# Designing a minibinder against a Bet v I-type protein from Eucalyptus

The target is a Eucalyptus protein with a Bet v I/major latex protein domain, the family named after the main birch pollen allergen. The binder is a 67-residue minibinder, changed a step at a time, with each new design compared with the best design so far. Nothing here has been measured in a lab: the structures are computed, and each effect is called from how a structure prediction model scores the interface.

Target sequence: MAVRGKMEVEVDLKSSADQFYGFFRNTPHHLPTACTDLHAGEIHEGEWHTEGSIRKWTYSVEGKKETFKEKIQFDDKNKIVTHGGIEGEVFNYYKSYTAIWQAVHKDGGPDVVKVIIEYEKLNESMPHPVIYIDFLVNMTKDIDAHLVKA

Starting binder sequence: EPSKVKDAYVTEEDGDRYLNVVMEDGQKIRVLLDISEEALRRIPEEVKNSYPLKEVYEAIEKFAAEQ

Backbone model:
């Protein structure tokens, strides 16, 4: 129990669910341009728009540069982007690590994005991914701000 | 700029317990919990005293480590 976990943060959008999802889905190579702490992204297998493509990101967390290699899944109907972790410094702490964004349209209020990390720790002494969910939330806010400037 | 906790409560979904935190600026946080009941009773108060999201999660990590 203490090794399996899930963290979820809901972020109100100033943009819309369609704009937010579209940025991840159609122009993910622009993510580093929108985000202060995400520095680069590169395709390793497939194409940016293809289900199951493999990409590698370079980013900073608490001032330290890290990389994350992932296999991507899309759910266009529900506006879910799932980043299944394959390699990276997160695996110094976790046996499994998946980052998920879901953009959700809301009637009567702002649209939202659910930012989720699903993980399994290597052992009970490993920290929960607090620094990583904080990084992903800040990235989400950067993307949102970028979208409303356009 | 400091955002305060508006509400905090525990729910159970499919046998898993979650700490749900609603911030006054509208941010909603859910964390899967697997800690003692004593630690669970303390988490909402610690969350209410936290401003940045990072401090909220650091408080949760602190209580999880006490197990």
């Amino acid at each position: 129990m203490a090794v399996r976990g899930k963290m979820e943060v809901e972020v109100d959008l100033k943009s819309s669910a369609d704009q937010f999802y579209g940025f991840f889905r159609n122009t993910p190579h622009h993510l580093p341009t929108a985000c202060t702490d995400l520095h680069a992204g590169e395709i390793h297998e497939g194409e940016w728009h293809t289900e199951g493509s493999i990409r590698k990101w370079t980013y900073s967390v608490e001032g330290k540069k890290e990389t994350f290699k992932e296999k991507i899944q899309f759910d266009d109907k529900n506006k879910i982007v799932t980043h299944g972790g394959i390699e990276g410094e997160v695996f110094n702490y976790y046996k499994s690590y998946t980052a998920i964004w879901q953009a959700v349209h809301k009637d009567g209020g702002p649209d939202v994005v659910k930012v989720i990390i699903e993980y399994e720790k290597l052992n009970e002494s490993m920290p929960h991914p607090v620094i990583y969910i904080d990084f992903l939330v800040n990235m989400t806010k950067d993307i949102d701000a970028h979208l409303v400037k356009a | 700029e400091p955002s305060k906790v508006k509400d905090a409560y525990v729910t159970e979904e499919d046998g898993d317990r979650y700490l749900n935190v609603v911030m006054e600026d509208g941010q909603k946080i859910r964390v899967l919990l697997d800690i003692s009941e004593e630690a669970l009773r303390r988490i909402p108060e610690e969350v209410k005293n936290s401003y940045p999201l990072k401090e909220v999660y650091e408080a949760i990590e602190k209580f999880a480590a006490e197990q």

## The site on the target

The site combines an edge strand (R4 to E10), a helix (V130 to K141) and nearby loops, including M1 to V3 and E124 to H128. It is a mixed surface: E8, E10, E62 and D134 are acidic, R4, K6 and K121 are basic, and M7, V9, V130 and I133 are greasy.

The starting binder lays its strand 3 alongside the target's edge strand, where K28, R30 and L32 make backbone H-bonds with the target's E10, E8 and K6. Its helix 2 covers the target's helix, with Y57 against M7, V130 and I133, K54 in a salt bridge with E62, and E61 near H128. On strand 2, D16 forms a salt bridge with R4.

## Strand 3, alongside the target's edge strand

The first design carries G26I, at the start of the binder's strand 3, and it underperforms the starting design in silico. G26 only grazes the target's D12, and with I26 the model no longer settles on a binding pose it trusts. A likely reason is bulk: isoleucine is far larger than glycine. G26 stays.

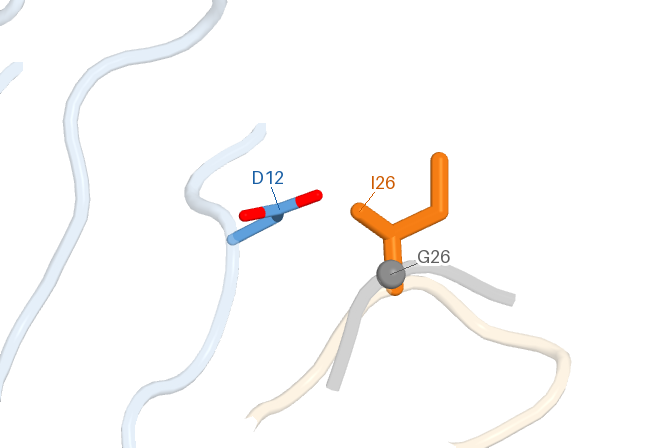
Close-up of G26I, with the old side chain in gray, the new one in orange and the target's D12 in blue. These views use one predicted model apiece and draw its polar contacts as dashes; the text goes by what most predictions agree on, which may be fewer bonds.

R30Y + L33I comes next, and this pair also underperforms. R30 sits mid-strand, pairing with the target's E8 through its backbone and resting against it, while L33, in the loop just after, has no steady target contact. The predicted pose is again unreliable. Tyrosine gives up a positive charge beside an acidic residue, which may contribute, but the two mutations can't be separated. Neither is kept.

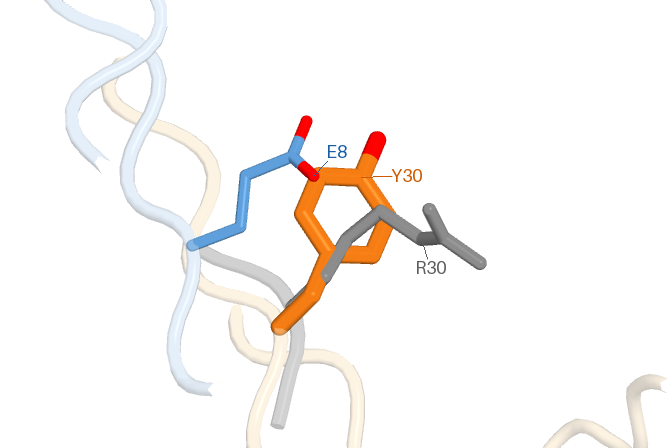
Close-up of R30Y beside the target's E8.

## Helix 2, near the H128 loop

E61I performs about the same as the starting design in silico. E61, on the binder's helix 2, touches the target's P127, H128 and V130, and its side chain H-bonds to the backbone of H128. I61 keeps only the contact with H128. The lost H-bond seems to matter little to the prediction, perhaps because a greasy side chain offsets it. The mutation isn't carried forward.

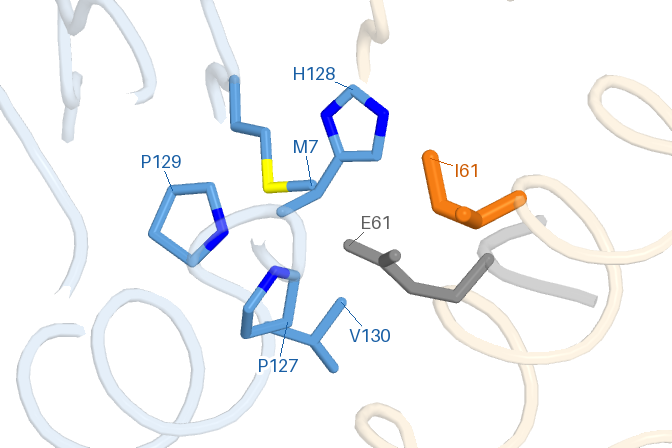
Close-up of E61I, with the target's M7, P127, H128, P129 and V130.

At the same position, E61A outperforms the starting design and becomes the best design so far. A61 also keeps only H128, so this contact doesn't explain why alanine does better than isoleucine. Elsewhere, K54 now rests against the target's D134, while I29 loses V9. Alanine's small size may let the helix settle better, but that is only an inference.

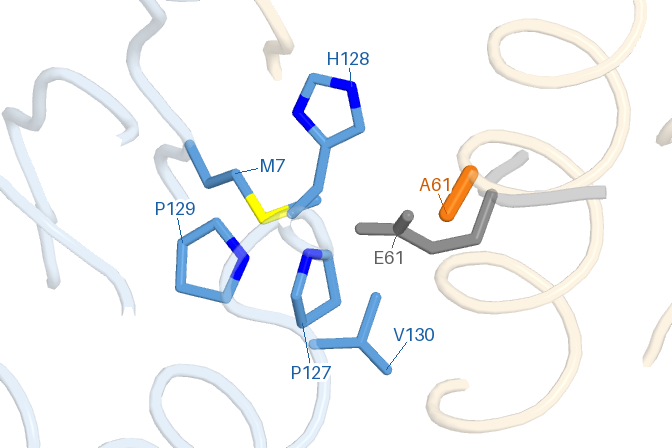
Close-up of E61A, with the target's M7, P127, H128, P129 and V130.

## Strand 3 and the loop after it

Q27W, near the start of the binder's strand 3, underperforms the best design so far. Q27 lightly touches the target's E10 and K141, and W27 leaves the model without a dependable pose. The large indole ring is probably too big for this spot. Q27 stays for now.

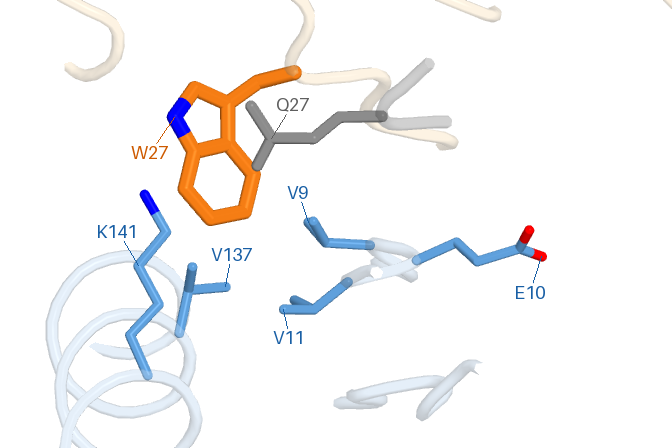
Close-up of Q27W, with the target's V9, E10, V11, V137 and K141.

With R30K, the prediction is level with the best design so far. R30 has a backbone H-bond, packing and a salt bridge with the target's E8; K30 keeps only the backbone H-bond. That bond belongs to the strand pairing, and lysine preserves the positive charge, which may be why so little changes. R30 remains in place.

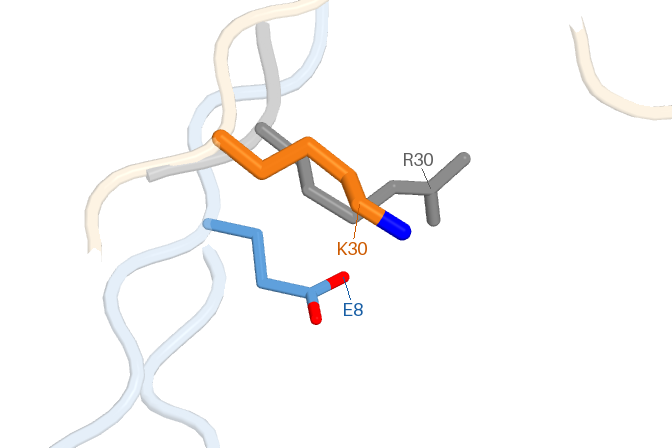
Close-up of R30K beside the target's E8.

D34E + A65S underperforms. D34, in the loop after strand 3, rests against the target's A2, and A65, near the end of helix 2, just reaches M1. Both changes are chemically mild, yet the model loses confidence in the pose. The contacts don't say why, or which mutation is responsible, and both are dropped.

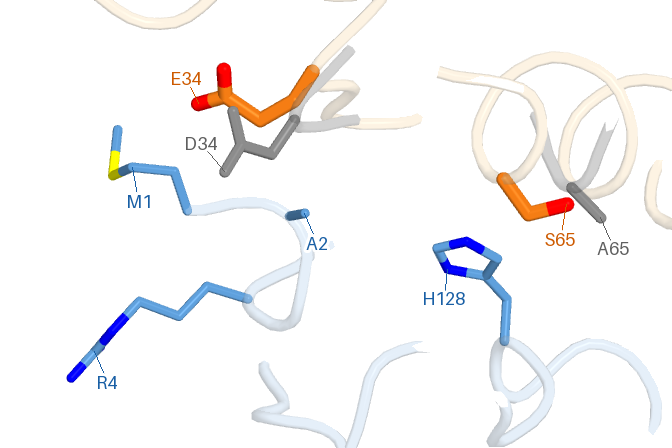
Close-up of D34E and A65S, with the target's M1, A2, R4 and H128.

K28N, back on strand 3, is another design that underperforms. K28 pairs with the target's E10 through its backbone and packs against it. With N28 there is no trustworthy pose to compare. Asparagine is neutral and shorter, so losing the positive charge next to an acidic residue is a reasonable suspect. K28 is retained.

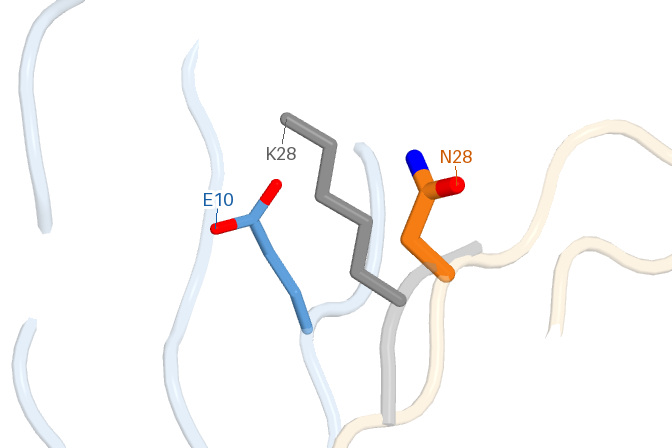
Close-up of K28N beside the target's E10.

D34S falls short of the best design so far too, this time as a single mutation. The aspartate's contact with the target's A2 is modest, and S34 gives no reliable pose. Serine removes the negative charge, but D34E kept it and also fell, alongside A65S, so charge alone doesn't settle the matter. D34 stays.

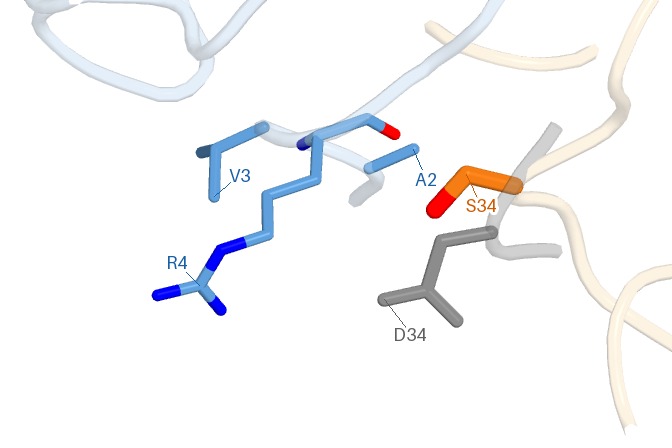
Close-up of D34S, the variant laid onto the earlier design's pose, with the target's A2, V3 and R4.

Q27I outperforms the best design so far in silico and is carried forward. I27 still lightly touches the target's E10 and K141, and adds a light touch on V9. A greasy side chain of moderate size plausibly suits a spot beside valine, without the bulk of tryptophan.

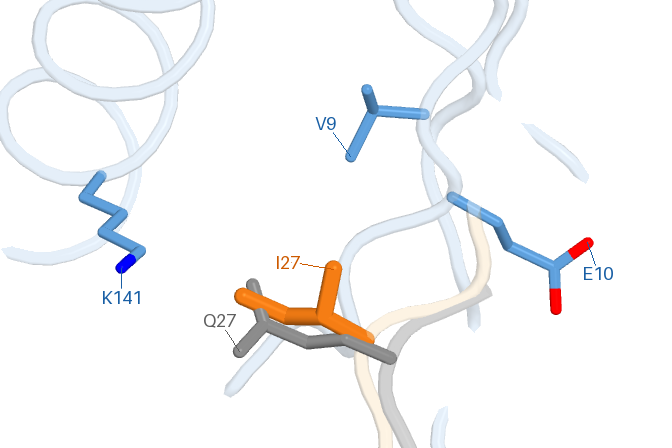
Close-up of Q27I, with the target's V9, E10 and K141.

## Helix 2, facing the target's helix

K54R + A65Q outperforms the best design so far, and both mutations are kept. K54 has a salt bridge with the target's E62 and rests against D134; R54 forms salt bridges with both acids and also packs on V130. A65 has no steady contact, whereas the side chain of Q65 H-bonds to K121 and to the backbone of E124 and M126. E58 also gains packing on V130. Arginine's charge suits two acidic neighbors, and glutamine's polar side chain suits a loop with exposed backbone, though the pair was not split.

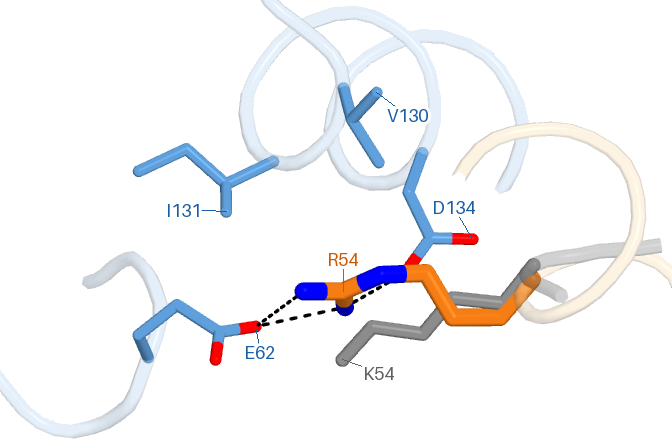
Close-up of K54R, with the target's E62, V130, I131 and D134.

R30K + A39L underperforms. K30 again keeps its backbone H-bond with the target's E8 but loses the packing and the salt bridge. A39, on helix 1, touches nothing on the target before or after. Q65 loses its H-bonds to K121 and to the backbone of E124, while L32 gains packing on G5. R30K was neutral in an earlier design, so A39L is the likelier cause, perhaps by disturbing the binder's own packing. Neither is kept.

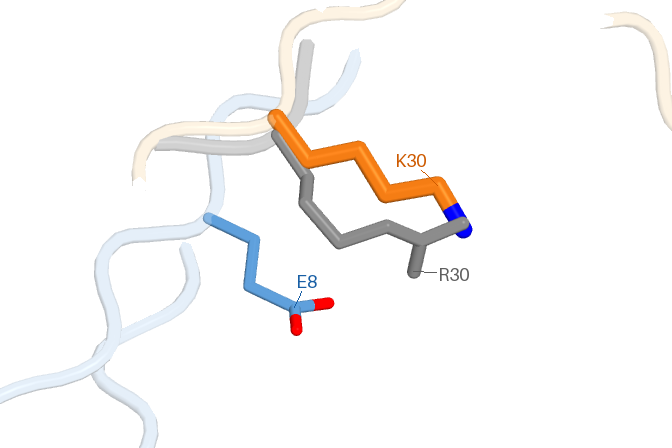
Close-up of R30K beside the target's E8.

R30K + Y57L outperforms the best design so far, and both changes are carried forward. K30 holds its backbone H-bond and packing with the target's E8, without the salt bridge. On helix 2, Y57 touches V9, V130, I133 and D134; L57 keeps just V130 and I133, and R54 loses V130. Fewer contacts, then, but a better prediction. Leucine is fully apolar, a natural match for valine and isoleucine, though Y57L was never tested alone.

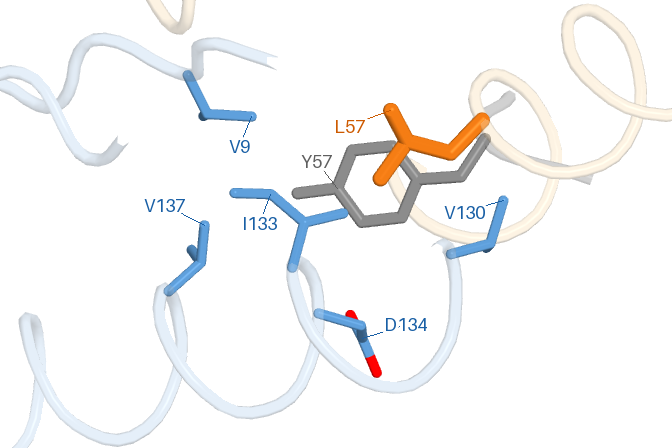
Close-up of Y57L, with the target's V9, V130, I133, D134 and V137.

K28M + L57W underperforms by a wide margin. M28 keeps the backbone H-bond and packing with the target's E10 but loses lysine's salt bridge. W57 adds M7 and V9 to V130 and I133, and R54 regains V130, while V31 loses M7. More contact around position 57 doesn't rescue the design. The missing positive charge opposite E10 fits what K28N showed, but tryptophan's share is unknown. Both are rejected.

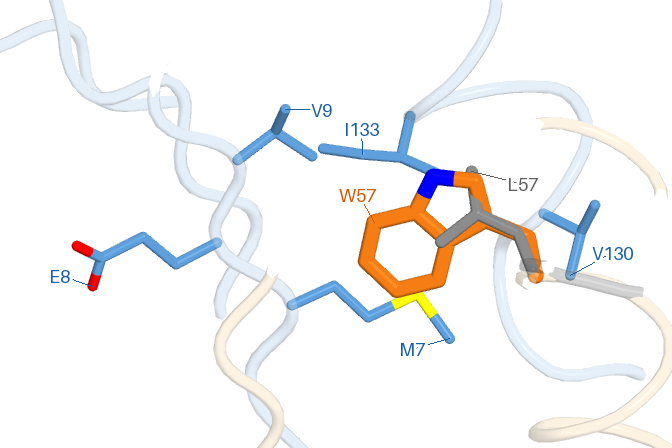
Close-up of L57W, with the target's M7, E8, V9, V130 and I133.

## The strand core and positions away from the target

L32V + Q67R also drops far below the best design so far. L32, at the end of strand 3, pairs with the target's K6 through its backbone; V32 keeps that bond and even packs on K6. Q67, at the binder's tail, has no steady contact in either form. The one recorded loss is Q65's H-bond to K121, which hardly explains so large a fall. L32 and Q67 stay.

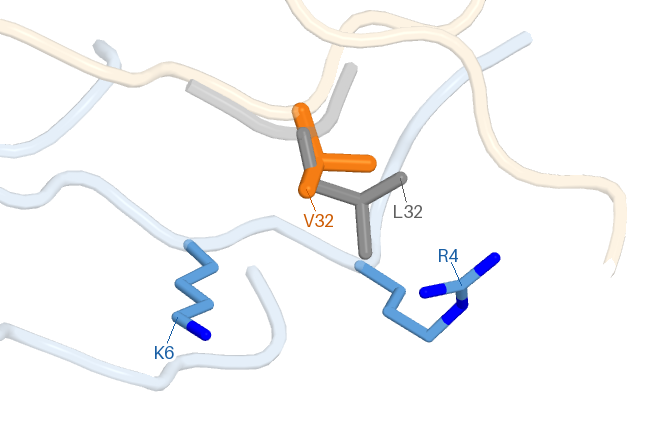
Close-up of L32V, with the target's R4 and K6.

K4P + Y9W + R17N outperforms the best design so far, and all three mutations are kept. They lie in a loop, on strand 1 and on strand 2, and none touches the target before or after. What changes is elsewhere: D16 forms a salt bridge with the target's R4, and L33 packs on H128. The benefit is probably indirect, through the binder's own fold, and can't be assigned to any one of the three.

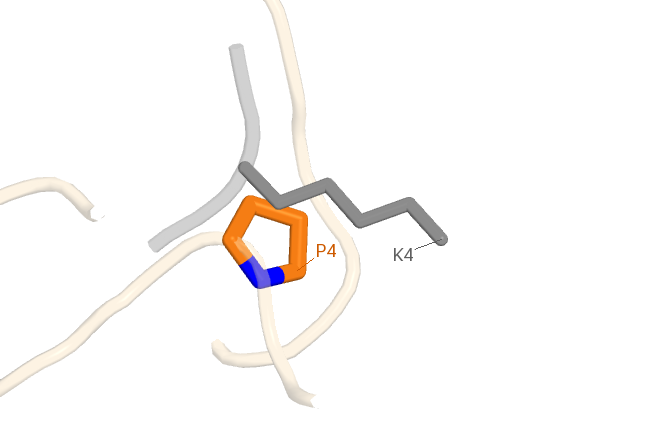
Close-up of K4P, with no target residue close enough to be drawn.

## The far face of helix 2 and its neighbors

A64Y is predicted to be far worse than the best design so far. A64 lightly touches the target's H128, and Y64 only grazes D134 instead. The surrounding interface thins out: K30 loses its packing on E8, and both L33 and A61 lose H128. A bulky ring in place of a small alanine probably crowds this spot. A64 is retained.

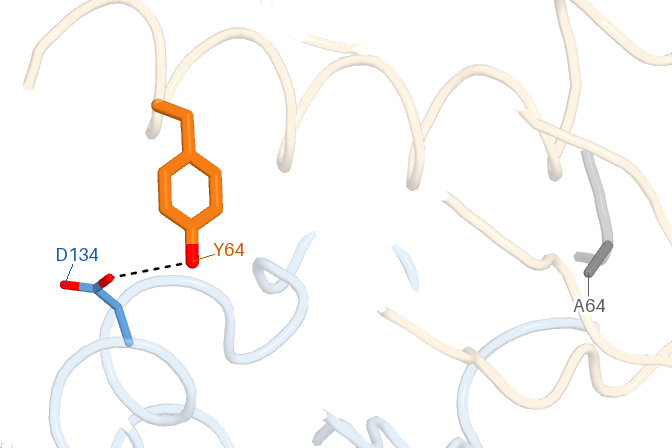
Close-up of A64Y, the old binder laid onto the new pose, with the target's D134.

V10P + Y51T + E58D underperforms heavily as well. V10, on strand 1, and Y51, in a loop, have no steady target contact in either form. E58, on helix 2, packs on the target's V130, which D58 only skims, while R54 gains V130. Proline fits poorly inside a strand, so V10P is a plausible culprit, but the trio alone can't prove it. None is kept.

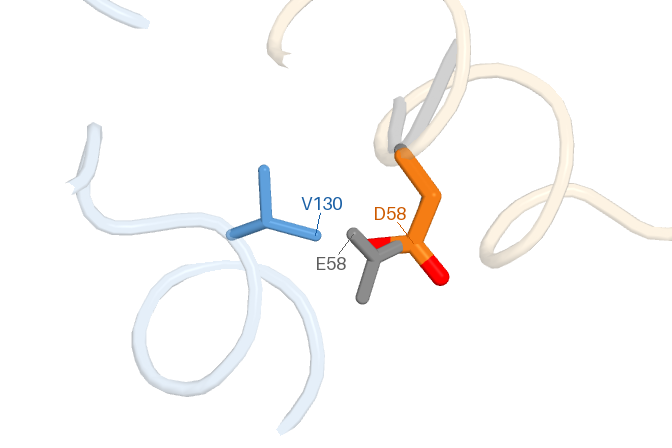
Close-up of E58D beside the target's V130.

E58D alone performs on a par with the best design so far. The contacts shift just as they did in the trio: D58 skims V130, and R54 packs on it. Keeping the negative charge while shortening the side chain appears harmless, which places the trio's loss with V10P, Y51T or the two together. E58 stays.

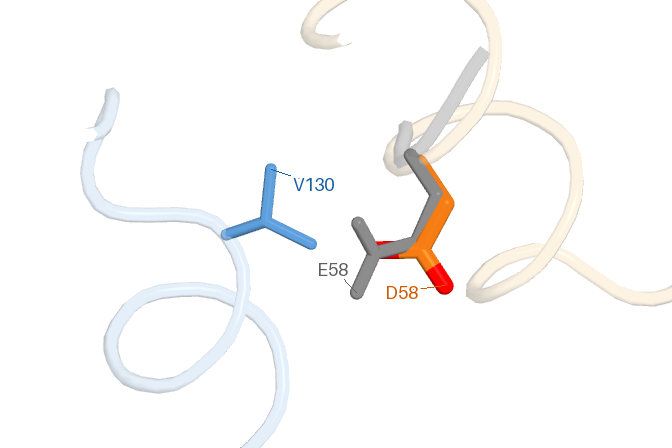
Close-up of E58D as a single mutation, beside the target's V130.

The overall best is therefore the design that took in K4P + Y9W + R17N, on top of E61A, Q27I, K54R, A65Q, R30K and Y57L. It outperforms the starting design by a wide margin in silico, with a confidently predicted interface.

Final binder sequence: EPSPVKDAWVTEEDGDNYLNVVMEDGIKIKVLLDISEEALRRIPEEVKNSYPLREVLEAIAKFAQEQ

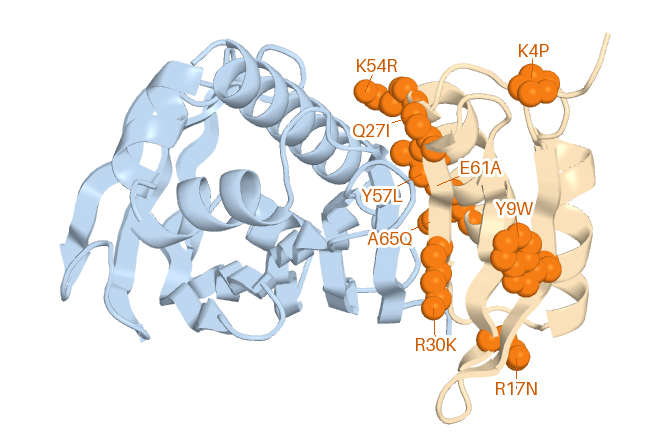
The whole final complex, with the target in pale blue, the binder in pale orange and the side chains that differ from the start as orange spheres.

## What this target wants from a binder

The predictions favor a strand laid along the target's R4 to E10, held by backbone H-bonds from positions 28, 30 and 32. Position 28 should stay lysine, facing E10: both replacements lacking its charge did worse, one of them in a pair. Position 30 accepts arginine or lysine beside E8. Position 27 favors isoleucine over glutamine, and tryptophan did worse. G26 and D34 are best left alone, and so is L32, though its only test included Q67R.

On helix 2, the predictions favor arginine at 54, between the acids E62 and D134, and glutamine at 65, near K121 and the E124 to M126 backbone, though these two were only tested together. Leucine at 57 suits V130 and I133, with the doubt that it arrived alongside R30K. Position 61 favors alanine, position 64 should stay small, and position 58 tolerates glutamate or aspartate.

What to avoid, on these predictions, is bulk at 26, 27 and 64, and the loss of positive charge opposite E10. More contact is not a reliable guide: L57 touches less than the tyrosine it replaced. Residues that never meet the target matter too, since changes in the binder's own framework came with both gains and heavy losses.